Designing a minibinder against an Arm DNA-binding domain

The target is an Arm DNA-binding domain-containing protein from Bacteroidota, and the sequence used here may be just one domain of it. Its site combines a helical stretch near the C-terminus with neighboring strands. A 92-residue minibinder meets this surface with two helices.

Target sequence: MKTQNCTFGVIFYLKKQKTTAEGKAPIYARVTADGKCTEISVKRSVAVSGWDAKKGLAKGSCEETAGLNRFLARFKAKIIAPTKNWYCREVR

Starting binder: SPFPFGSALSEADYDESNPRVRRFVRLVRRPAREHRLRYRVRQVDGKLVADVRFDASTEDIAIALAVFFMLVFSRLTAEFRDGILRMELDLQ

Co-folded model of the target and the binder:
Amino acid sequence: MKTQNCTFGVIFYLKKQKTTAEGKAPIYARVTADGKCTEISVKRSVAVSGWDAKKGLAKGSCEETAGLNRFLARFKAKIIAPTKNWYCREVR
Amino acid sequence: SPFPFGSALSEADYDESNPRVRRFVRLVRRPAREHRLRYRVRQVDGKLVADVRFDASTEDIAIALAVFFMLVFSRLTAEFRDGILRMELDLQ
Repeated sequence: MKTQNCTFGVIFYLKKQKTTAEGKAPIYARVTADGKCTEISVKRSVAVSGWDAKKGLAKGSCEETAGLNRFLARFKAKIIAPTKNWYCREVR
Repeated sequence: SPFPFGSALSEADYDESNPRVRRFVRLVRRPAREHRLRYRVRQVDGKLVADVRFDASTEDIAIALAVFFMLVFSRLTAEFRDGILRMELDLQ
């Protein structure tokens, strides 16, 4: 298996230092490429107790949780994919 | 507002002898042509400033472009307001 010219990763996480009194924290995407890293707000919040940090998803099966997880999947597919294409083309 | 599409900018707009300037301009121009976006790049007070115009159908690309630039360039800031993505690169 051949090594690729660039590596590219995206995870969702909570910025817990911004947790409100109600226990909600904003969700961020951390984008990493070849050891460089940046983060961007996805402009959504979730209760810290309702977040699965290992999966980078909201826990549970209710409609609100399912909607949030669909939004996160769309964010990754529609926003991060062009970034990856441009980045890997530039640094290859 | 008038943004030149792929137009040659005058020497007064930015210093093409600087390879970081040439790279920055190329990396604005390529996505802008791909997505048919209007843009302008100018050099002001030791910074490169790119303004790229988006409409409702292309706003996801604005976020992708900002993330791409933040991965490629250090000392870069990005702000999106009123359909305009402004990216500033400190040339120091």

All structures and effects described here come from computation, and none was measured in an experiment. Each step makes one substitution in the binder and compares it with the parent sequence, the best design up to that point.

Problem: What does E34W, in the binder's first helix, do to the design?

Solution: Predicted affinity falls. E34 hydrogen-bonds to the target's W86, whereas tryptophan finds no steady contact. The ring probably cannot replace a carboxylate that accepts a hydrogen bond. The parent sequence keeps E34.

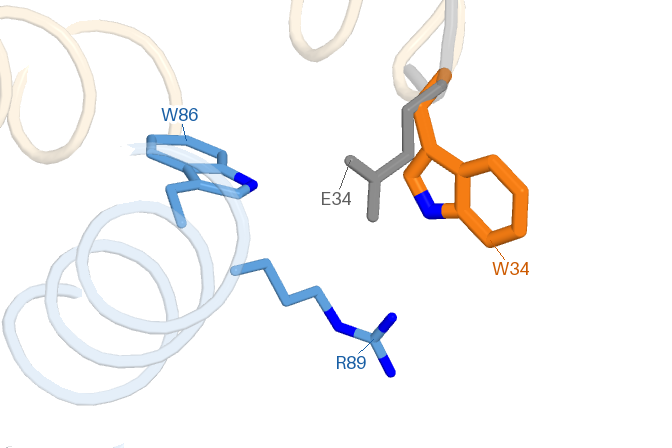
E34W beside the target's W86 and R89, with the old side chain gray, the new one orange and target residues blue. Dashes in these pictures mark polar contacts in a single prediction; the text goes by what most predictions agree on, which may be fewer bonds.

Problem: How does D60Y, in the second helix, compare?

Solution: Predicted affinity is about the same. The aspartate rests against the target's I79 and the tyrosine against K78, apparently an even trade. D60 stays.

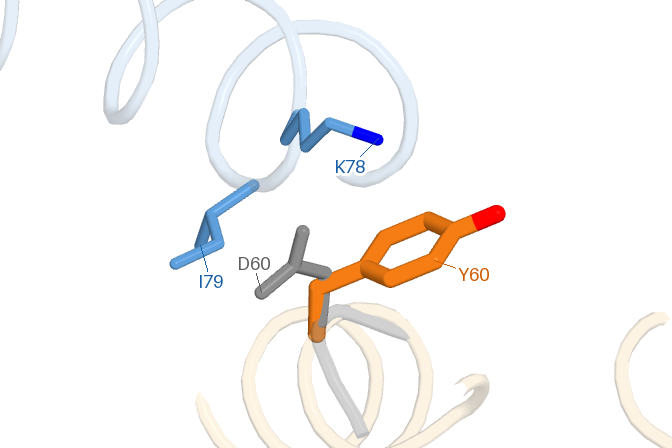
D60Y with the target's K78 and I79.

Problem: Further along that helix, what follows from L71N?

Solution: The predicted loss is large, and no reliable bound arrangement emerges. L71 nestles among the target's F8, A33, T38 and Y87, where strands meet helix. A polar amide is likely a poor occupant of this largely nonpolar spot, and the substitution is dropped.

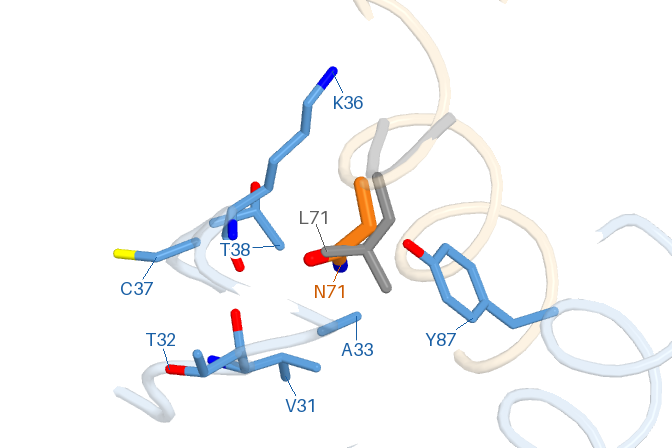
L71N near the target's V31, A33, T38 and Y87.

Problem: What happens with R26P in the first helix?

Solution: The design is predicted to bind better. R26 forms a salt bridge with the target's E90, while proline has no lasting target contact. The binder's R23 also leaves E90, and R30 takes over. In the second helix, D60 gains a salt bridge with the target's R74, and F68 moves from the target's E90 to V91.

Proline may help indirectly, by changing how the helices settle. The R30 bridge alone is an unlikely explanation, since it also appears with E34W and D60Y. R26P enters the parent sequence.

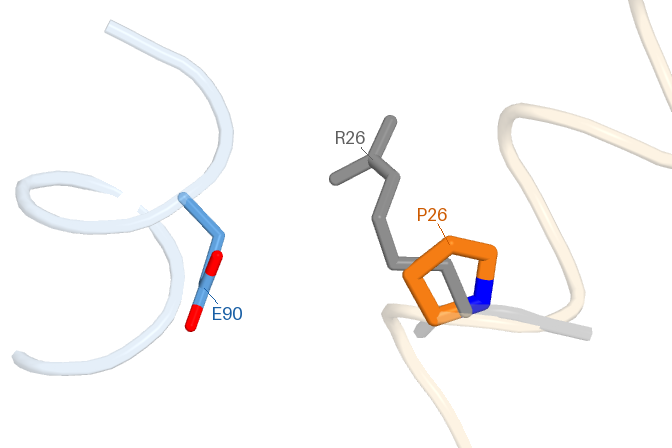
R26P and the target's E90.

Problem: What is the effect of L71Y?

Solution: Predicted affinity falls sharply. Tyrosine hydrogen-bonds to the backbone of the target's V31 and T32, but gives up leucine's contacts with F8, C37 and Y87. The new bonds apparently cannot make up for a poorer fit, so L71 remains.

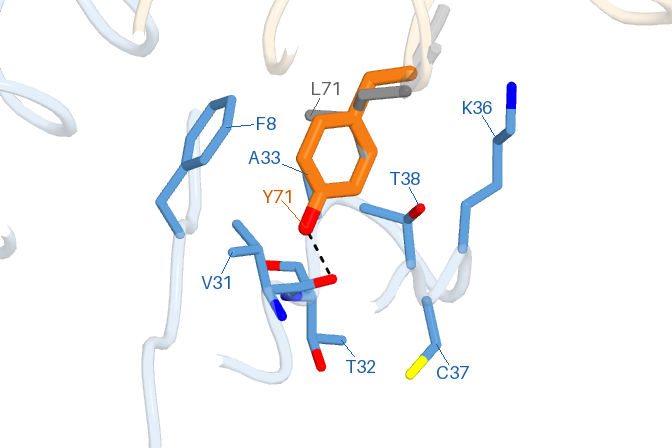
L71Y among the target's F8, V31, T32, A33 and T38.

Problem: D60E adds one methylene group. How does the design respond?

Solution: This is a predicted gain. Both acids form a salt bridge with the target's R74 and lie against K78, and glutamate actually loses the contact with I79. Its longer reach may give the bridge better geometry, though the contacts do not establish that. The parent sequence now carries R26P and D60E.

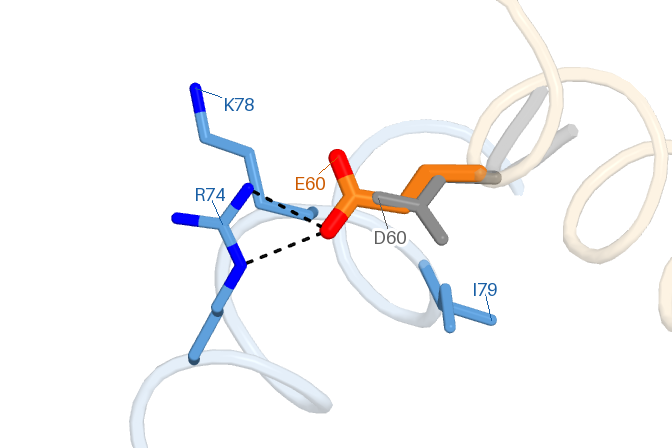
D60E with the target's R74, K78 and I79.

Problem: What comes of A64S, in the middle of the second helix?

Solution: Predicted binding is essentially unchanged. Serine preserves alanine's packing against the target's I79, P82 and W86 and its backbone hydrogen bond with T83. It adds a hydrogen bond to the I79 backbone, while the binder's E60 slips off the target's K78. The new bond may only repay the cost of taking a hydroxyl out of water. A64 is retained.

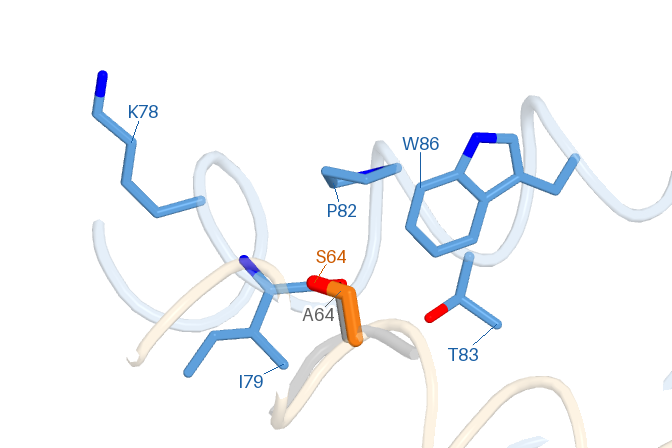
A64S beside the target's I79, P82, T83 and W86.

Problem: One turn later, how does V67M fare?

Solution: It is computed to be strongly unfavorable, with no dependable placement of the binder. V67 fits against the target's I40 and T83. Methionine is also hydrophobic, so its length or shape is the likelier difficulty. Valine stays.

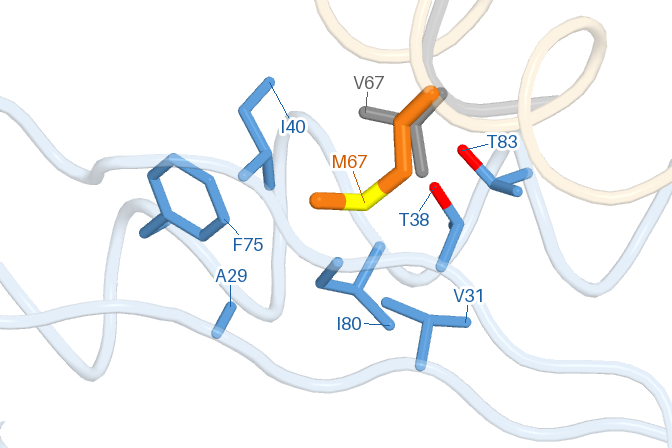
V67M superimposed on the parent complex, near the target's V31, T38, I40 and T83.

Problem: What does L65V do in the same helix?

Solution: The variant is predicted to bind much worse. Valine still touches the target's W86, as leucine does, but the binder's I61 loses the target's P82. A shorter, beta-branched side chain may support the helix and its packing less well. The substitution is set aside.

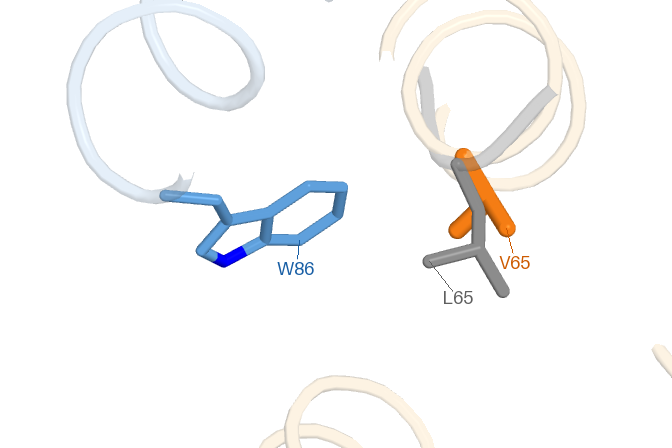
L65V next to the target's W86.

Problem: And what about L65Q?

Solution: Again the predicted loss is large. Glutamine also reaches the target's W86, yet the binder's E34 loses its hydrogen bond to that residue, and A64 parts from the target's P82. Together, the two variants suggest that both leucine's shape and its nonpolar character matter. L65 is kept.

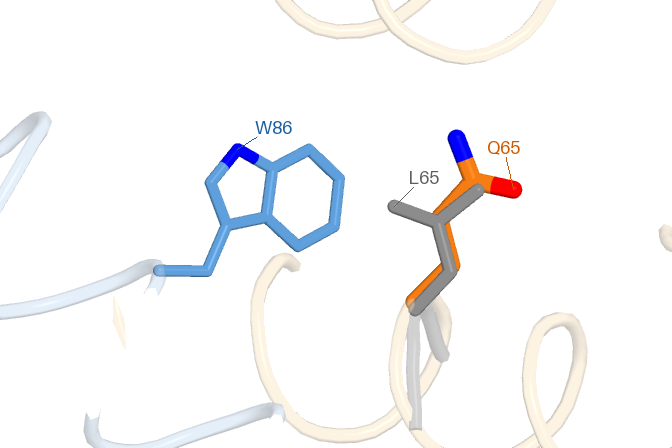
L65Q next to the target's W86.

Problem: Back in the first helix, what is the result of R30Y?

Solution: Predicted affinity drops. Since R26P, R30 has supplied the salt bridge to the target's E90. Tyrosine is uncharged and makes no persistent contact, so the missing ion pair is the probable cause. R30 stays.

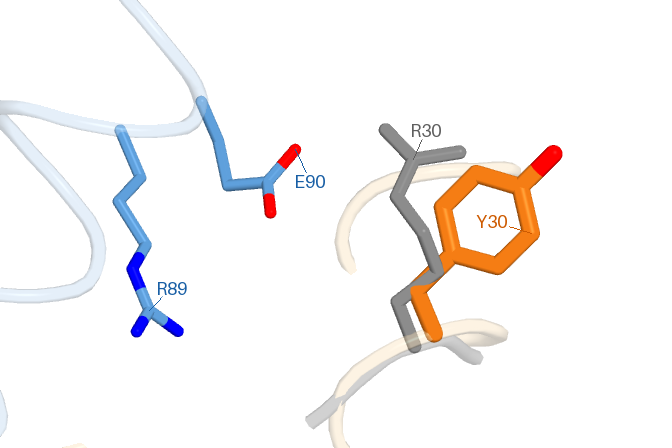
R30Y with the target's R89 and E90.

Problem: How does E60I affect the design?

Solution: It is computed to be very unfavorable. Isoleucine keeps the contact with the target's K78 but cannot form the salt bridge to R74, and the binder's I61 comes away from the target's P82. Tyrosine was tolerated here, but in a parent sequence that had no R74 bridge to lose. E60 remains.

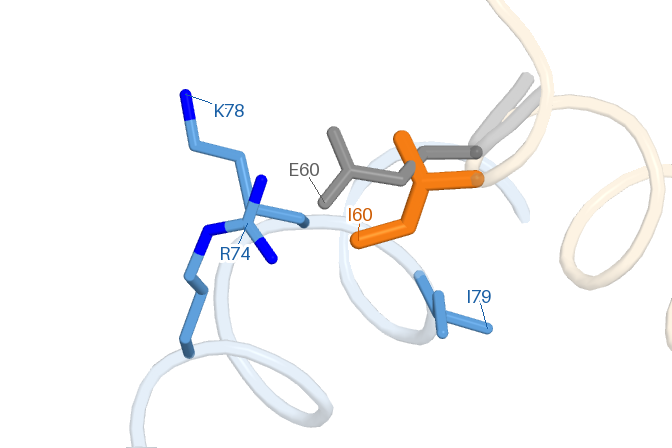
E60I near the target's R74, K78 and I79.

Problem: At the neighboring position, what does I61N bring?

Solution: Predicted binding weakens greatly. I61 covers the target's P82 and W86, while asparagine only grazes W86. The binder's E34, A64 and F68 also lose their contacts with the target's W86, P82 and V91, respectively. Isoleucine's nonpolar bulk seems to steady the surrounding interface, and it is retained.

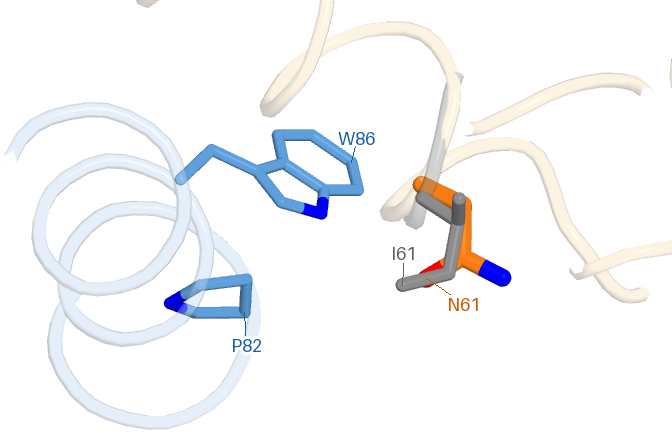
I61N with the target's P82 and W86.

Problem: What changes with F68Q, also in the second helix?

Solution: Predicted affinity falls steeply. The phenyl ring spans the target's W86, Y87 and V91, of which glutamine keeps only W86. The binder's L71 loses the target's K36 and Y87 as well. A flexible amide probably cannot cover this hydrophobic patch as a broad ring does. F68 stays.

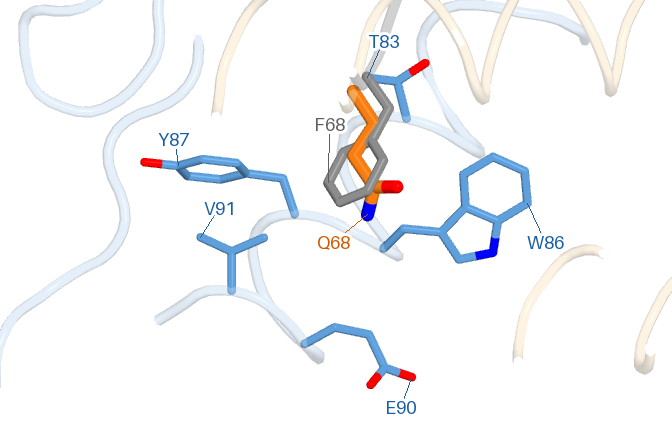
F68Q beside the target's W86, Y87 and V91.

Problem: What happens when E60Q exchanges an acid for an amide?

Solution: The design is predicted to bind worse. Glutamine still lies against the target's K78, but the R74 salt bridge is gone. With size nearly unchanged, this points to the value of the charge. The loss is smaller than with isoleucine, whose branched, nonpolar side chain may carry an extra cost. E60 is kept.

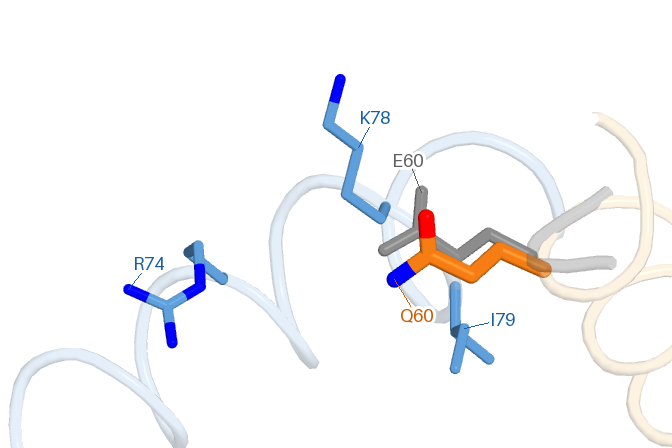
E60Q with the target's R74, K78 and I79.

Problem: What does L71Y do in a parent sequence that now contains E60?

Solution: It brings a large predicted loss, and the binder shifts on the target. Tyrosine touches the target's C6, A33 and Y87, abandoning leucine's contacts with V31, K36, C37 and T38. The binder's E59 gains a salt bridge with the target's K43, but the E60 bridge to R74 and the E34 bond to W86 both break. In either background the ring seems ill suited to the space, and L71 stays.

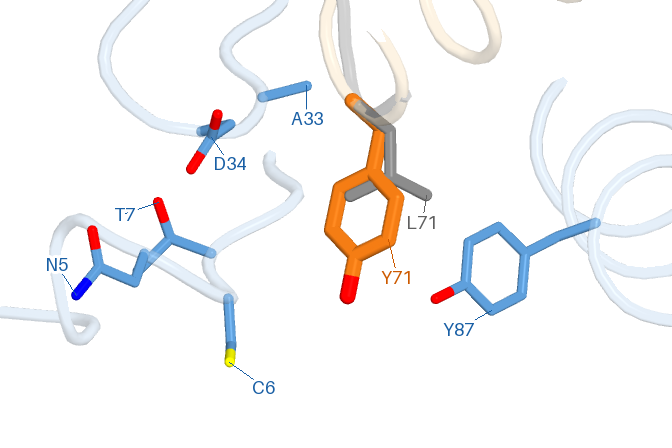
L71Y with the parent binder superimposed, near the target's C6, A33 and Y87.

The best design overall carries R26P and D60E. It is predicted to bind far better than the starting binder, and its interface is modelled with confidence.

Final binder: SPFPFGSALSEADYDESNPRVRRFVPLVRRPAREHRLRYRVRQVDGKLVADVRFDASTEEIAIALAVFFMLVFSRLTAEFRDGILRMELDLQ

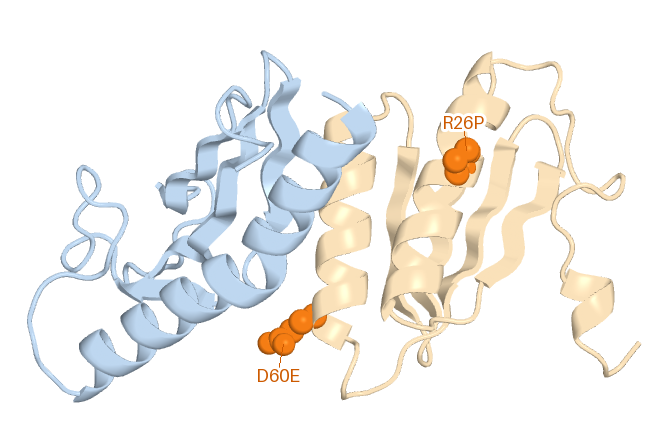
The final complex, with the target pale blue, the binder pale orange and the substituted side chains as orange spheres.

For this target, the predictions favor a closely fitted hydrophobic face on the binder's second helix. I61 and L65 provide nonpolar packing at the target's W86, with I61 also covering P82. The aromatic F68 spans the target's W86, Y87 and V91, the compact V67 meets I40 and T83, and L71 fits between the strands and Y87. Position 64 accepts either of the small residues alanine and serine.

Around that core, the predictions favor complementary charges: binder E60 for the target's R74, R30 for E90, and E34 for W86 and, in the final model, R89. Proline is preferred to arginine at 26, despite having no steady contact of its own. The changes to avoid are uncharged replacements for those three charged residues, polar amides at 61, 65, 68 or 71, and hydrophobic residues of a different shape, such as valine at 65, methionine at 67 or tyrosine at 71.